The target was a nuclear transport factor 2 family protein from Propionibacteriales.

Target sequence: MSTAPRLAPVKSRPAPRTPDALGAELVDRLHARDVDGLVALYEPSAVLELPDGSVATGHDEIRAFYERTLSRHAAVRAGVQRRPLVQGDLALTTTVLPRSAGAGGATCEVARRQPDGTWRWIIDRPSVR

Starting minibinder sequence: SDYYSADEQNELLKEVYPDEADKIESYFNKLKKEYPDLSDEELFAAMMKKFKIPMGGVRFLDD

The two are predicted to dock like this:
Amino acid sequence: MSTAPRLAPVKSRPAPRTPDALGAELVDRLHARDVDGLVALYEPSAVLELPDGSVATGHDEIRAFYERTLSRHAAVRAGVQRRPLVQGDLALTTTVLPRSAGAGGATCEVARRQPDGTWRWIIDRPSVR
Amino acid sequence: SDYYSADEQNELLKEVYPDEADKIESYFNKLKKEYPDLSDEELFAAMMKKFKIPMGGVRFLDD
Repeated sequence: MSTAPRLAPVKSRPAPRTPDALGAELVDRLHARDVDGLVALYEPSAVLELPDGSVATGHDEIRAFYERTLSRHAAVRAGVQRRPLVQGDLALTTTVLPRSAGAGGATCEVARRQPDGTWRWIIDRPSVR
Repeated sequence: SDYYSADEQNELLKEVYPDEADKIESYFNKLKKEYPDLSDEELFAAMMKKFKIPMGGVRFLDD
């Protein structure tokens, strides 16, 4: 039972309604430096692998990563998504970089369809060593 | 540095979508001919839109 009314204001950006929209929204929200919006792309218990190989679990730790990352003025790089591989309420999403991008090659994320039809990431391995 | 050169873009799209490679090359050349003043960023966006290929984010390729 939800105690929050459905009419409560939501974030100004539409929630992603396809699994591939998650990656596109990530790029836009990184450019906008929108940490709240970045965290909103994840389920509250999602896991995100960090560049050092450790794992951020849940919104608080994922927020801390994005706050730290944006404070370092790290470059945001856009890549090309493969078409998502969808089975039921799960999707595998992957973004590919050119070989000229140094250590980067591809990402791997699992997204899950929410009860309202939007999608959020539950597992995110965003870097290739 | 958010986007790659037009040639890198074209090669990446063909690599990721090899079954579309001839169409990708043809449309890329068409855009360059019809709109020679498009920036690399604009060209990339137009290609992604034409082929309904979503952009994705890669966080923080560093040093």

All structures and outcomes below were predicted computationally, and none was checked by experiment.

The first step swapped binder Lys52 to Gly and Gly57 to Ala. Lys52, in a loop, had no lasting target contact, while Gly57, in the strand, only grazed target Leu26, Val27 and their neighbors. The variant showed better predicted binding and became the template. Ala57 settled against target Leu26, although binder Met48 lost target Val80. The added methyl may have filled a small hydrophobic gap, but its effect was not separated from that of Gly52.

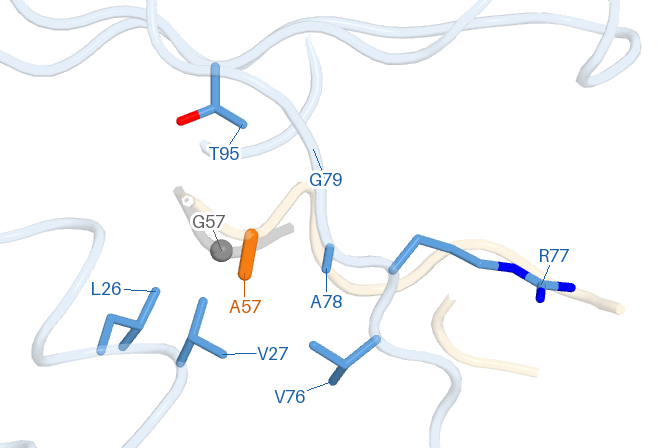
Gly57 to Ala, with the old residue in gray, the new in orange, and target residues including Leu26, Val27 and Thr95 in blue. Each close-up shows one of several predicted models, with close polar atoms joined by dashes; the text goes by what most predictions agree on, which may be fewer bonds.

Next came two loop swaps, Pro54 to Tyr and Phe60 to Leu. Pro54 had rested on target Asp20 and Gln81, and Phe60 on target Pro51, Phe65 and Pro126. Following these swaps, the complex showed impaired predicted binding. Tyr54 lay along target Asp20, Ala21 and Ala24, while Leu60 touched only target Arg77 and lost a backbone hydrogen bond to Ala75. That loss, or giving up proline's rigidity, could have been responsible.

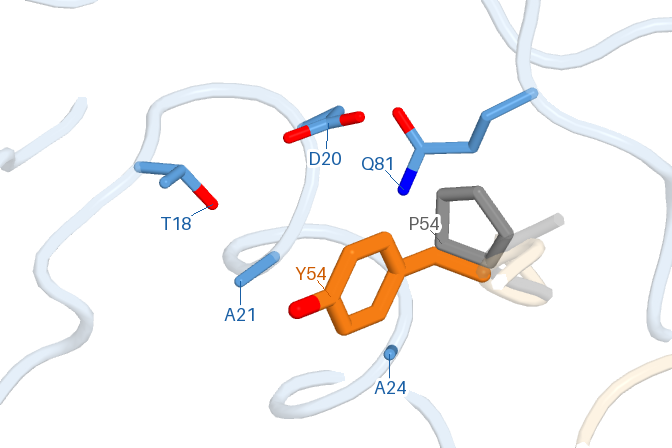
Pro54 to Tyr, beside target Asp20, Ala21, Ala24 and Gln81.

Ser1 to Met was paired with Glu20 to Lys. The terminal serine had brushed target Arg77, and the glutamate, in helix 2, target Arg83. Binding-wise, the variant was predicted to be greatly improved, and it became the template. Met1 nestled among target Val27, Leu30, His31, Val76 and Ala78, and binder Asp2 gained a backbone hydrogen bond to target Val76 and a salt bridge to Arg77. Anchoring the terminus on this largely hydrophobic patch probably outweighed any repulsion between Lys20 and target Arg83.

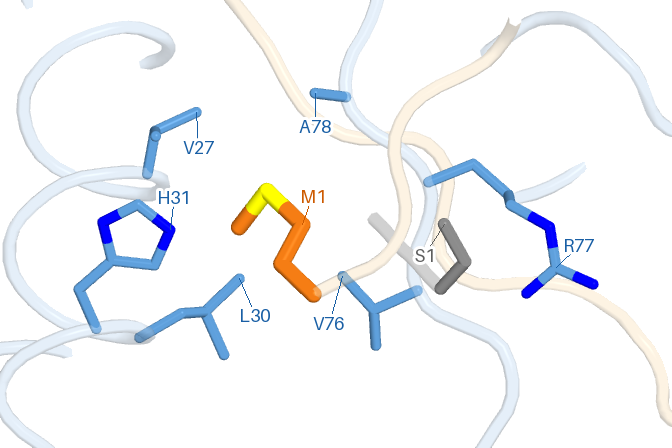
Ser1 to Met, with the old binder laid onto the new pose, near target Val27, Leu30, His31 and Val76.

The fourth step swapped Leu12 to Trp and Phe60 to Met. Leu12, in helix 1, had covered target Val80, Val96, Leu97 and Pro98, while Phe60 now lay by target Ala75, Arg77, Leu97, Gly104 and Gly105. The predicted interface was far worse than the template's. Trp12 kept leucine's partners and added target Gly79, but Met60 retained only Arg77, and the binder's N-terminus loosened. The bulky indole may have disturbed the fit.

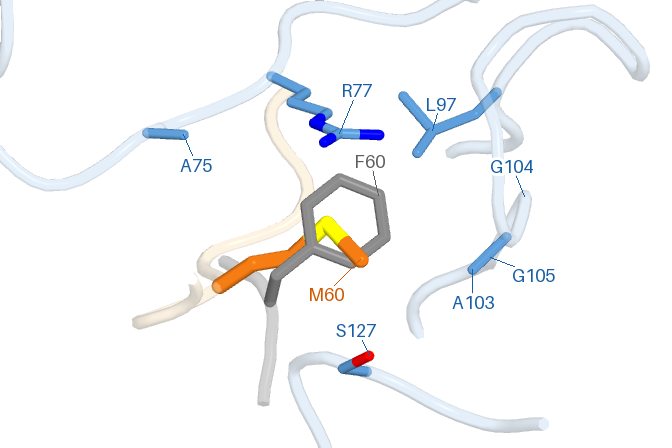
Phe60 to Met, near target Ala75, Arg77 and Leu97.

Met1 to Glu came with Glu8 to Leu. Met1 had occupied the patch around target Val27, and Glu8, in helix 1, had touched target Pro98 and hydrogen-bonded to Ser100. The variant showed much poorer predicted binding. Glu1 held only target His31, and Leu8 kept Pro98 without the hydrogen bond. Both swaps looked mismatched, putting a charge by a nonpolar patch and a hydrocarbon by a hydroxyl.

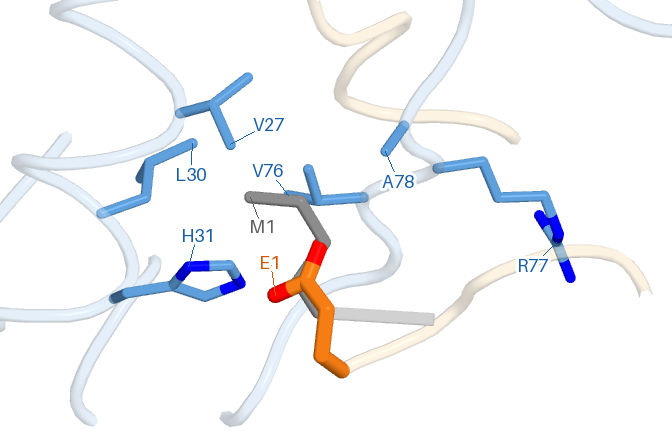
Met1 to Glu, near target Val27, Leu30 and His31.

The sixth step swapped Met1 to Ser and Met55 to Leu. Met1 had sat in its hydrophobic patch, and Met55, in the strand, against target Val27 and Ala78. Following the swaps, modelled binding was severely impaired. Ser1 found no stable partner, binder Asp2 lost its backbone bonds to target Val76 and Ala78, and Leu55 kept its backbone bonds but left Ala78. This suggested again that Met1 helped pin the terminus.

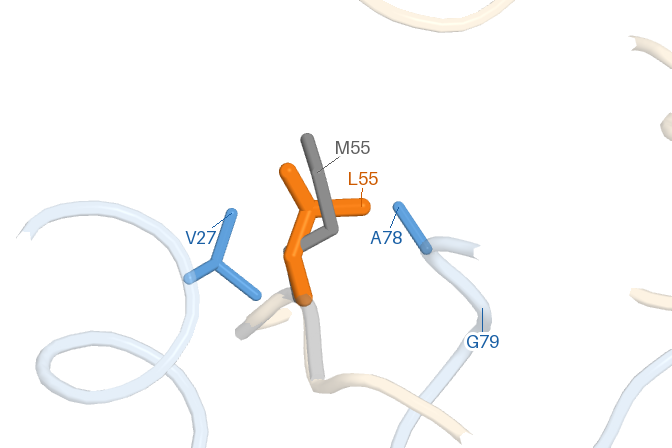
Met55 to Leu, beside target Val27, Ala78 and Gly79.

Asp19 to Glu was tried with Asp63 to Gln. Asp19, in helix 2, had formed a salt bridge with target Arg83, while the C-terminal Asp63 had no regular partner. In predicted binding, the variant was improved, and it became the template. Glu19 merely skimmed target Arg83, as Gln63 did target Arg72. These contacts did not explain the gain.

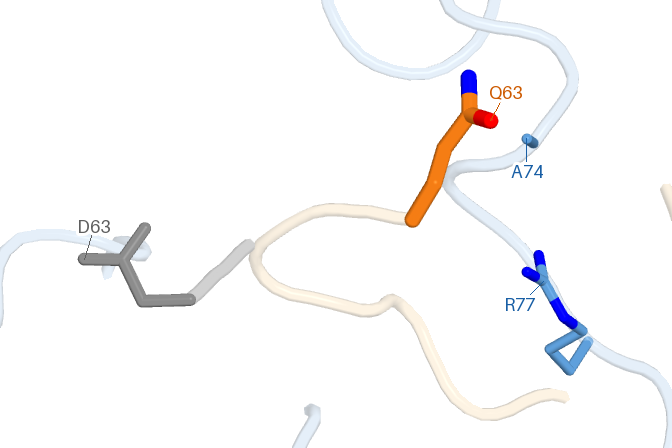
Asp63 to Gln, with the old binder laid onto the new pose, near target Ala74 and Arg77.

The eighth step swapped Tyr4 to Gly and Val58 to Met. Tyr4, in the N-terminal loop, had spanned target Arg77, Leu97, Pro98 and Ala101. Val58, in the strand, had met target Leu97, Ala106, Thr107 and Ser127. The computed interface was far worse than the template's. Gly4 lost those contacts, Met58 traded target Thr107 and Ser127 for Gly105, and binder Arg59 lost hydrogen bonds to target Tyr42, Tyr66 and Pro126. Removing the ring and lengthening the strand's side chain may both have hurt.

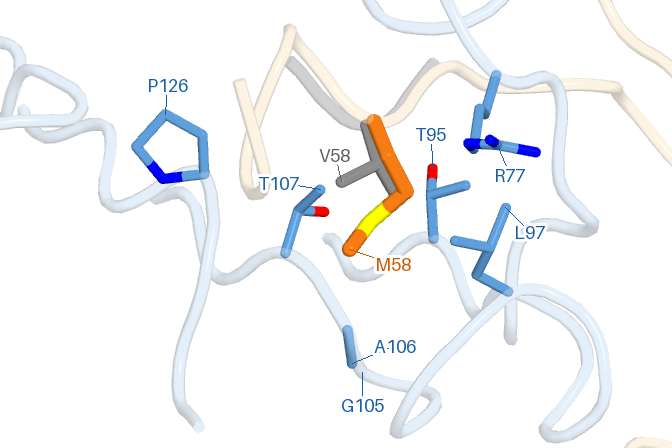
Val58 to Met, near target Leu97, Gly105, Ala106 and Thr107.

Glu8 to Gln was combined with Phe60 to Leu. Glu8 had engaged target Pro98 and Ser100, and Phe60 had leaned on target Arg77, Leu97 and Gly104. The variant showed much poorer predicted binding. Gln8 hardly reached its partners, while Leu60 kept the backbone bond to target Ala75 but lost Gly104. A neutral amide may have been a weaker acceptor for target Ser100 than the carboxylate.

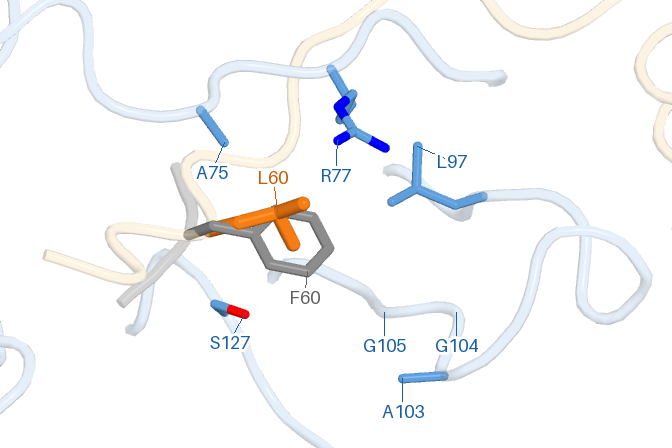
Phe60 to Leu, near target Ala75, Arg77, Leu97 and Gly104.

The tenth step swapped Glu8 to Pro, at that same Ser100 contact, and Leu61 to Phe, where the binder's tail had touched target Pro51. Afterward, the complex showed sharply impaired predicted binding. Pro8 met target Ser100 without a hydrogen bond, and Phe61 left Pro51 to graze target Ala74 and Ala75. Beyond these losses, proline may have strained helix 1.

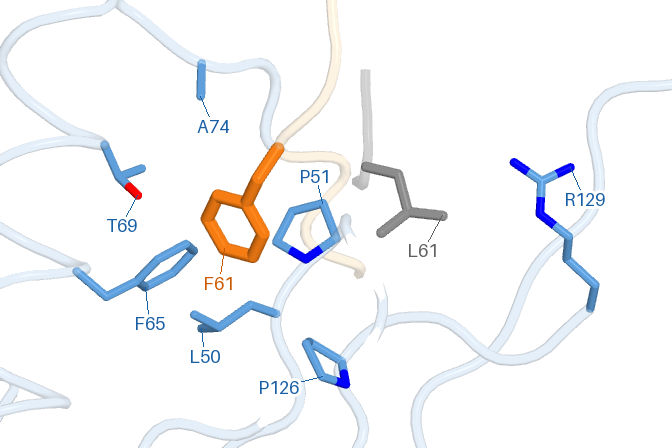
Leu61 to Phe, near target Pro51, Phe65 and Ala74.

Tyr4 to Val came with Leu61 to Met. The tyrosine had bridged target Arg77 and the surface around Pro98, and the leucine had rested on target Pro51. Binding-wise, the variant was predicted to be badly impaired. Met61 preserved its contact, but Val4 reached only target Pro98, and binder Asp2 lost its salt bridge to target Arg77. Valine was probably too short to replace the ring.

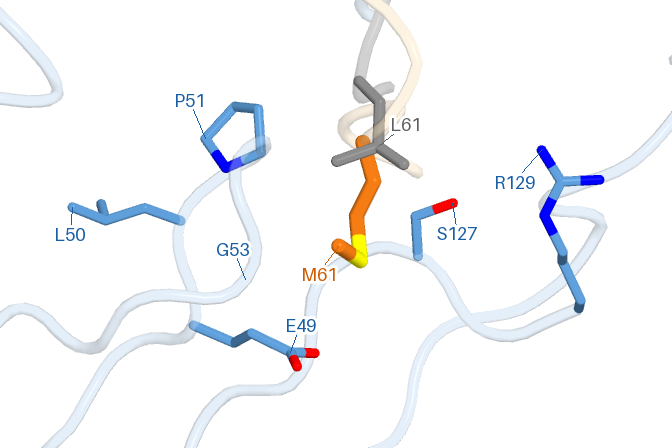
Leu61 to Met, near target Glu49, Leu50 and Pro51.

The twelfth step swapped Glu15 to Phe and Arg59 to Glu. Glu15, in helix 1, had paired with target Arg99. Arg59, in the strand, had made salt bridges to target Glu109 and Asp124 and hydrogen bonds to Tyr42 and Tyr66. The modelled interface was far worse than the template's. The binder shifted, leaving Phe15 on target Val96 and Glu59 by target Arg77, Leu97 and Ala101. The acidic site likely repelled the reversed charge.

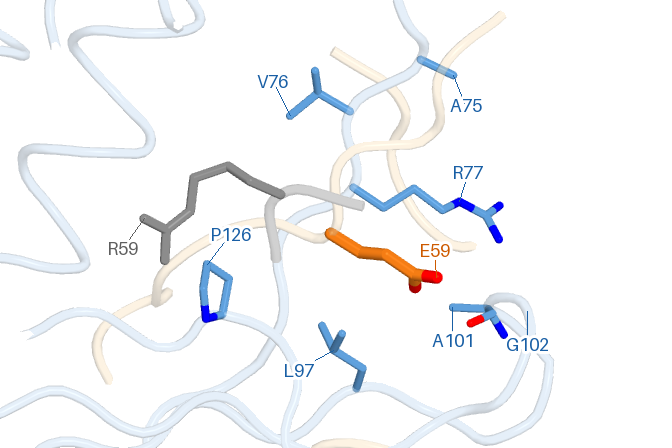
Arg59 to Glu, near target Arg77, Leu97 and Ala101.

Asp2 to Asn was paired with Met55 to Asp. Asp2 had held target Val76, Arg77 and Ala78, while Met55 had touched target Val27 and bonded through its backbone to Ala24 and Gln81. The variant showed much poorer predicted binding. It could not be placed reliably, so its contacts were unknown. Removing a salt-bridging charge and adding one beside a valine were both plausible causes.

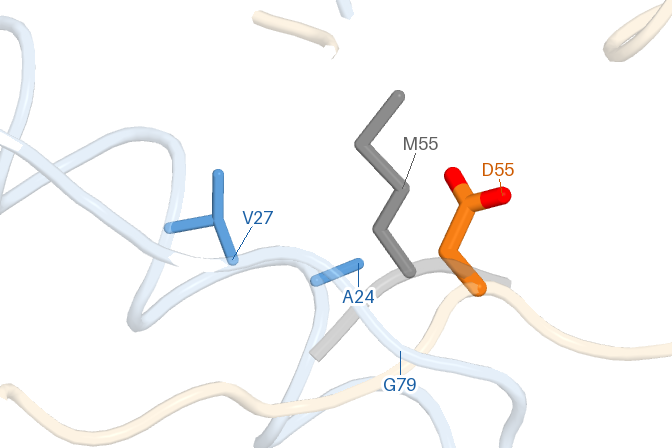
Met55 to Asp, with target Ala24, Val27 and Gly79.

The next swaps were Tyr17 to Phe and Ala57 to Lys. Tyr17, in a loop, had hydrogen-bonded to the backbone of target Gln81, and Ala57 had lightly touched target Leu26, Val27, Leu30 and others. Following the swaps, computed binding was severely impaired. No dependable pose emerged. Phenylalanine lacked the hydroxyl for that bond, and lysine was perhaps too large and polar for alanine's niche.

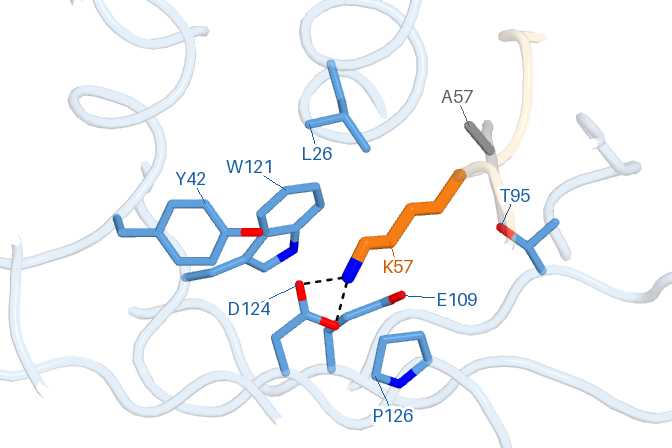
Ala57 to Lys, with target Leu26, Tyr42, Glu109 and Asp124.

The fifteenth step swapped Gln9 to Val and Val58 to Glu. Gln9, in helix 1, had no persistent contact, while Val58 had sat by target Leu97, Ala106, Thr107 and Ser127. In predicted binding, the variant was greatly impaired. Val9 stayed unengaged, and Glu58 gained a salt bridge to target Arg77 but left Ala106, Thr107 and Ser127. Binder Met1 also lost much of its patch. The new ion pair apparently could not repay the lost packing.

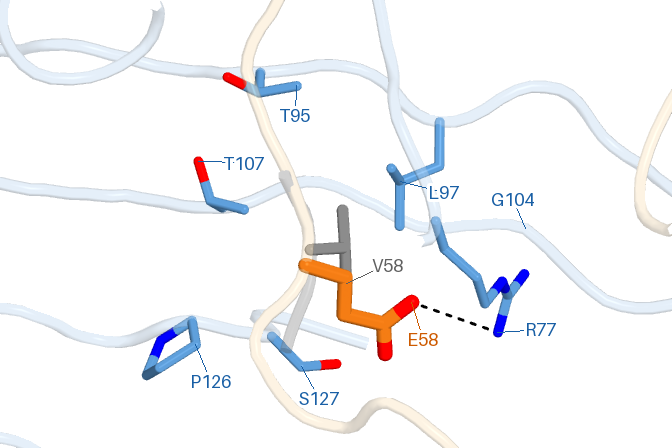
Val58 to Glu, near target Arg77, Leu97 and Thr107.

Met48 to Val was tried with Phe60 to Asn. Met48, in helix 3, had pressed on target Val80, and Phe60 on target Arg77, Leu97 and Gly104. The predicted interface was about equal to that of the template, which was retained. Val48 scarcely reached Val80, while Asn60 moved to target Pro51 and Phe65 and kept the backbone bond to Ala75. An aromatic ring at position 60 therefore seemed dispensable.

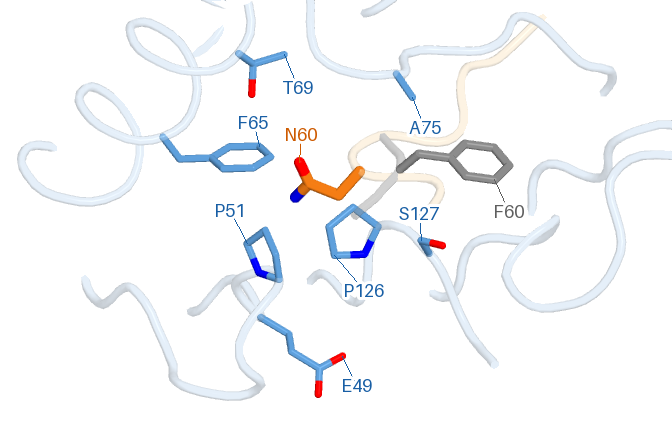
Phe60 to Asn, near target Pro51, Phe65 and Ala75.

Glu19 to Tyr came with Met55 to Glu. Glu19 had grazed target Arg83, and Met55 had lain against target Val27. The variant showed much poorer predicted binding. Tyr19 had no stable partner, Glu55 kept methionine's contacts, and binder Phe44 lost target Ala78. These modest changes explained little, though a carboxylate beside Val27 may have paid a penalty for shedding water.

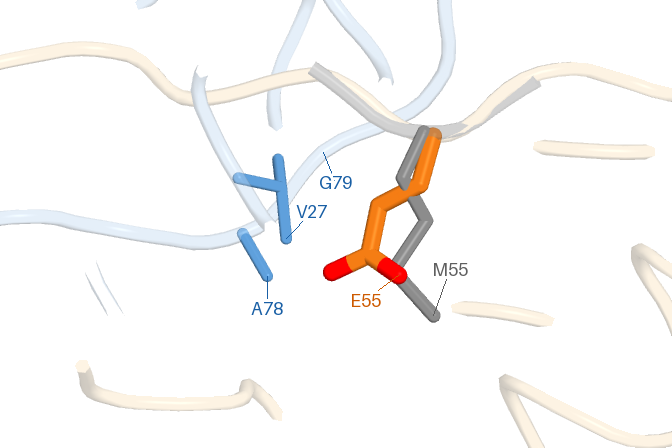
Met55 to Glu, beside target Val27, Ala78 and Gly79.

The eighteenth step swapped Asp2 to Glu and Arg59 to Ala. Asp2 had paired with target Arg77, and Arg59 with target Glu109 and Asp124. Following these swaps, the complex showed heavily impaired predicted binding. Glu2 reproduced aspartate's contacts, whereas Ala59 lost the salt bridges and hydrogen bonds and only brushed target Phe65 and nearby residues. The missing arginine was the likelier cause.

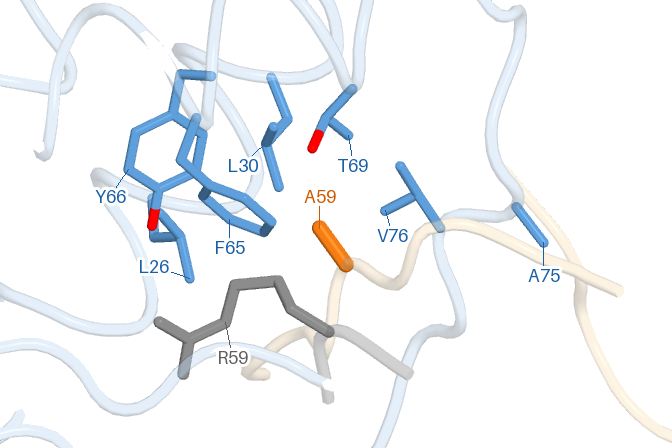
Arg59 to Ala, near target Leu26, Phe65 and Tyr66.

Tyr4 to Met was combined with Leu12 to Trp. Both old residues had touched target Leu97 and Pro98, with Tyr4 extending to Arg77 and Leu12 to Val80. Binding-wise, the variant was predicted to be greatly impaired. Its placement was too uncertain to assign contacts. Losing the flat ring while enlarging the leucine may have spoiled their shared fit.

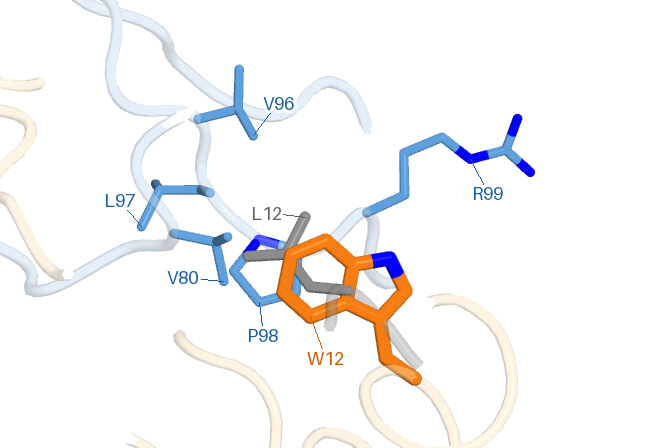
Leu12 to Trp, with target Val80, Val96, Leu97 and Pro98.

The best design was the template from the seventh step, carrying Ser1 to Met, Asp19 to Glu, Glu20 to Lys, Lys52 to Gly, Gly57 to Ala and Asp63 to Gln. It was predicted to bind far better than the start, with a confidently modelled interface.

Final sequence: MDYYSADEQNELLKEVYPEKADKIESYFNKLKKEYPDLSDEELFAAMMKKFGIPMGAVRFLDQ

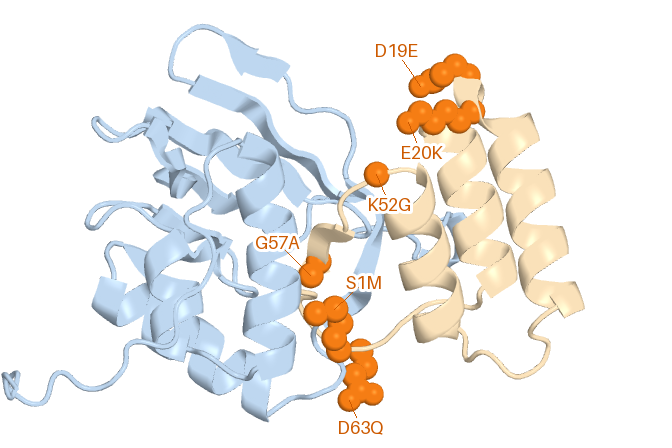
The final complex, with the target in pale blue, the binder in pale orange, and side chains that differ from the start as orange spheres.

Because swaps came in pairs, preferences at single positions remained inferences. The predictions favored a binder whose residues 54 to 60 made backbone hydrogen bonds along target Ala75 to Gln81. That segment did best with methionine at 55 against target Val27, a small alanine at 57, a compact valine at 58, and arginine at 59 reaching target Glu109 and Asp124.

At the N-terminus, they favored hydrophobic Met1 on target Val27, Leu30 and Val76, an acid at 2 for target Arg77, and aromatic Tyr4 with aliphatic Leu12 over target Leu97 and Pro98. Binder Glu8, Glu15 and Tyr17 supplied polar links to target Ser100, Arg99 and Gln81, respectively. Positions 48 and 60 showed some latitude, accepting valine and asparagine together. The predictions disfavored designs with acids at 1, 55, 58 or 59, lysine at 57, tryptophan at 12, or replacements for Tyr4, Glu8 or Arg59.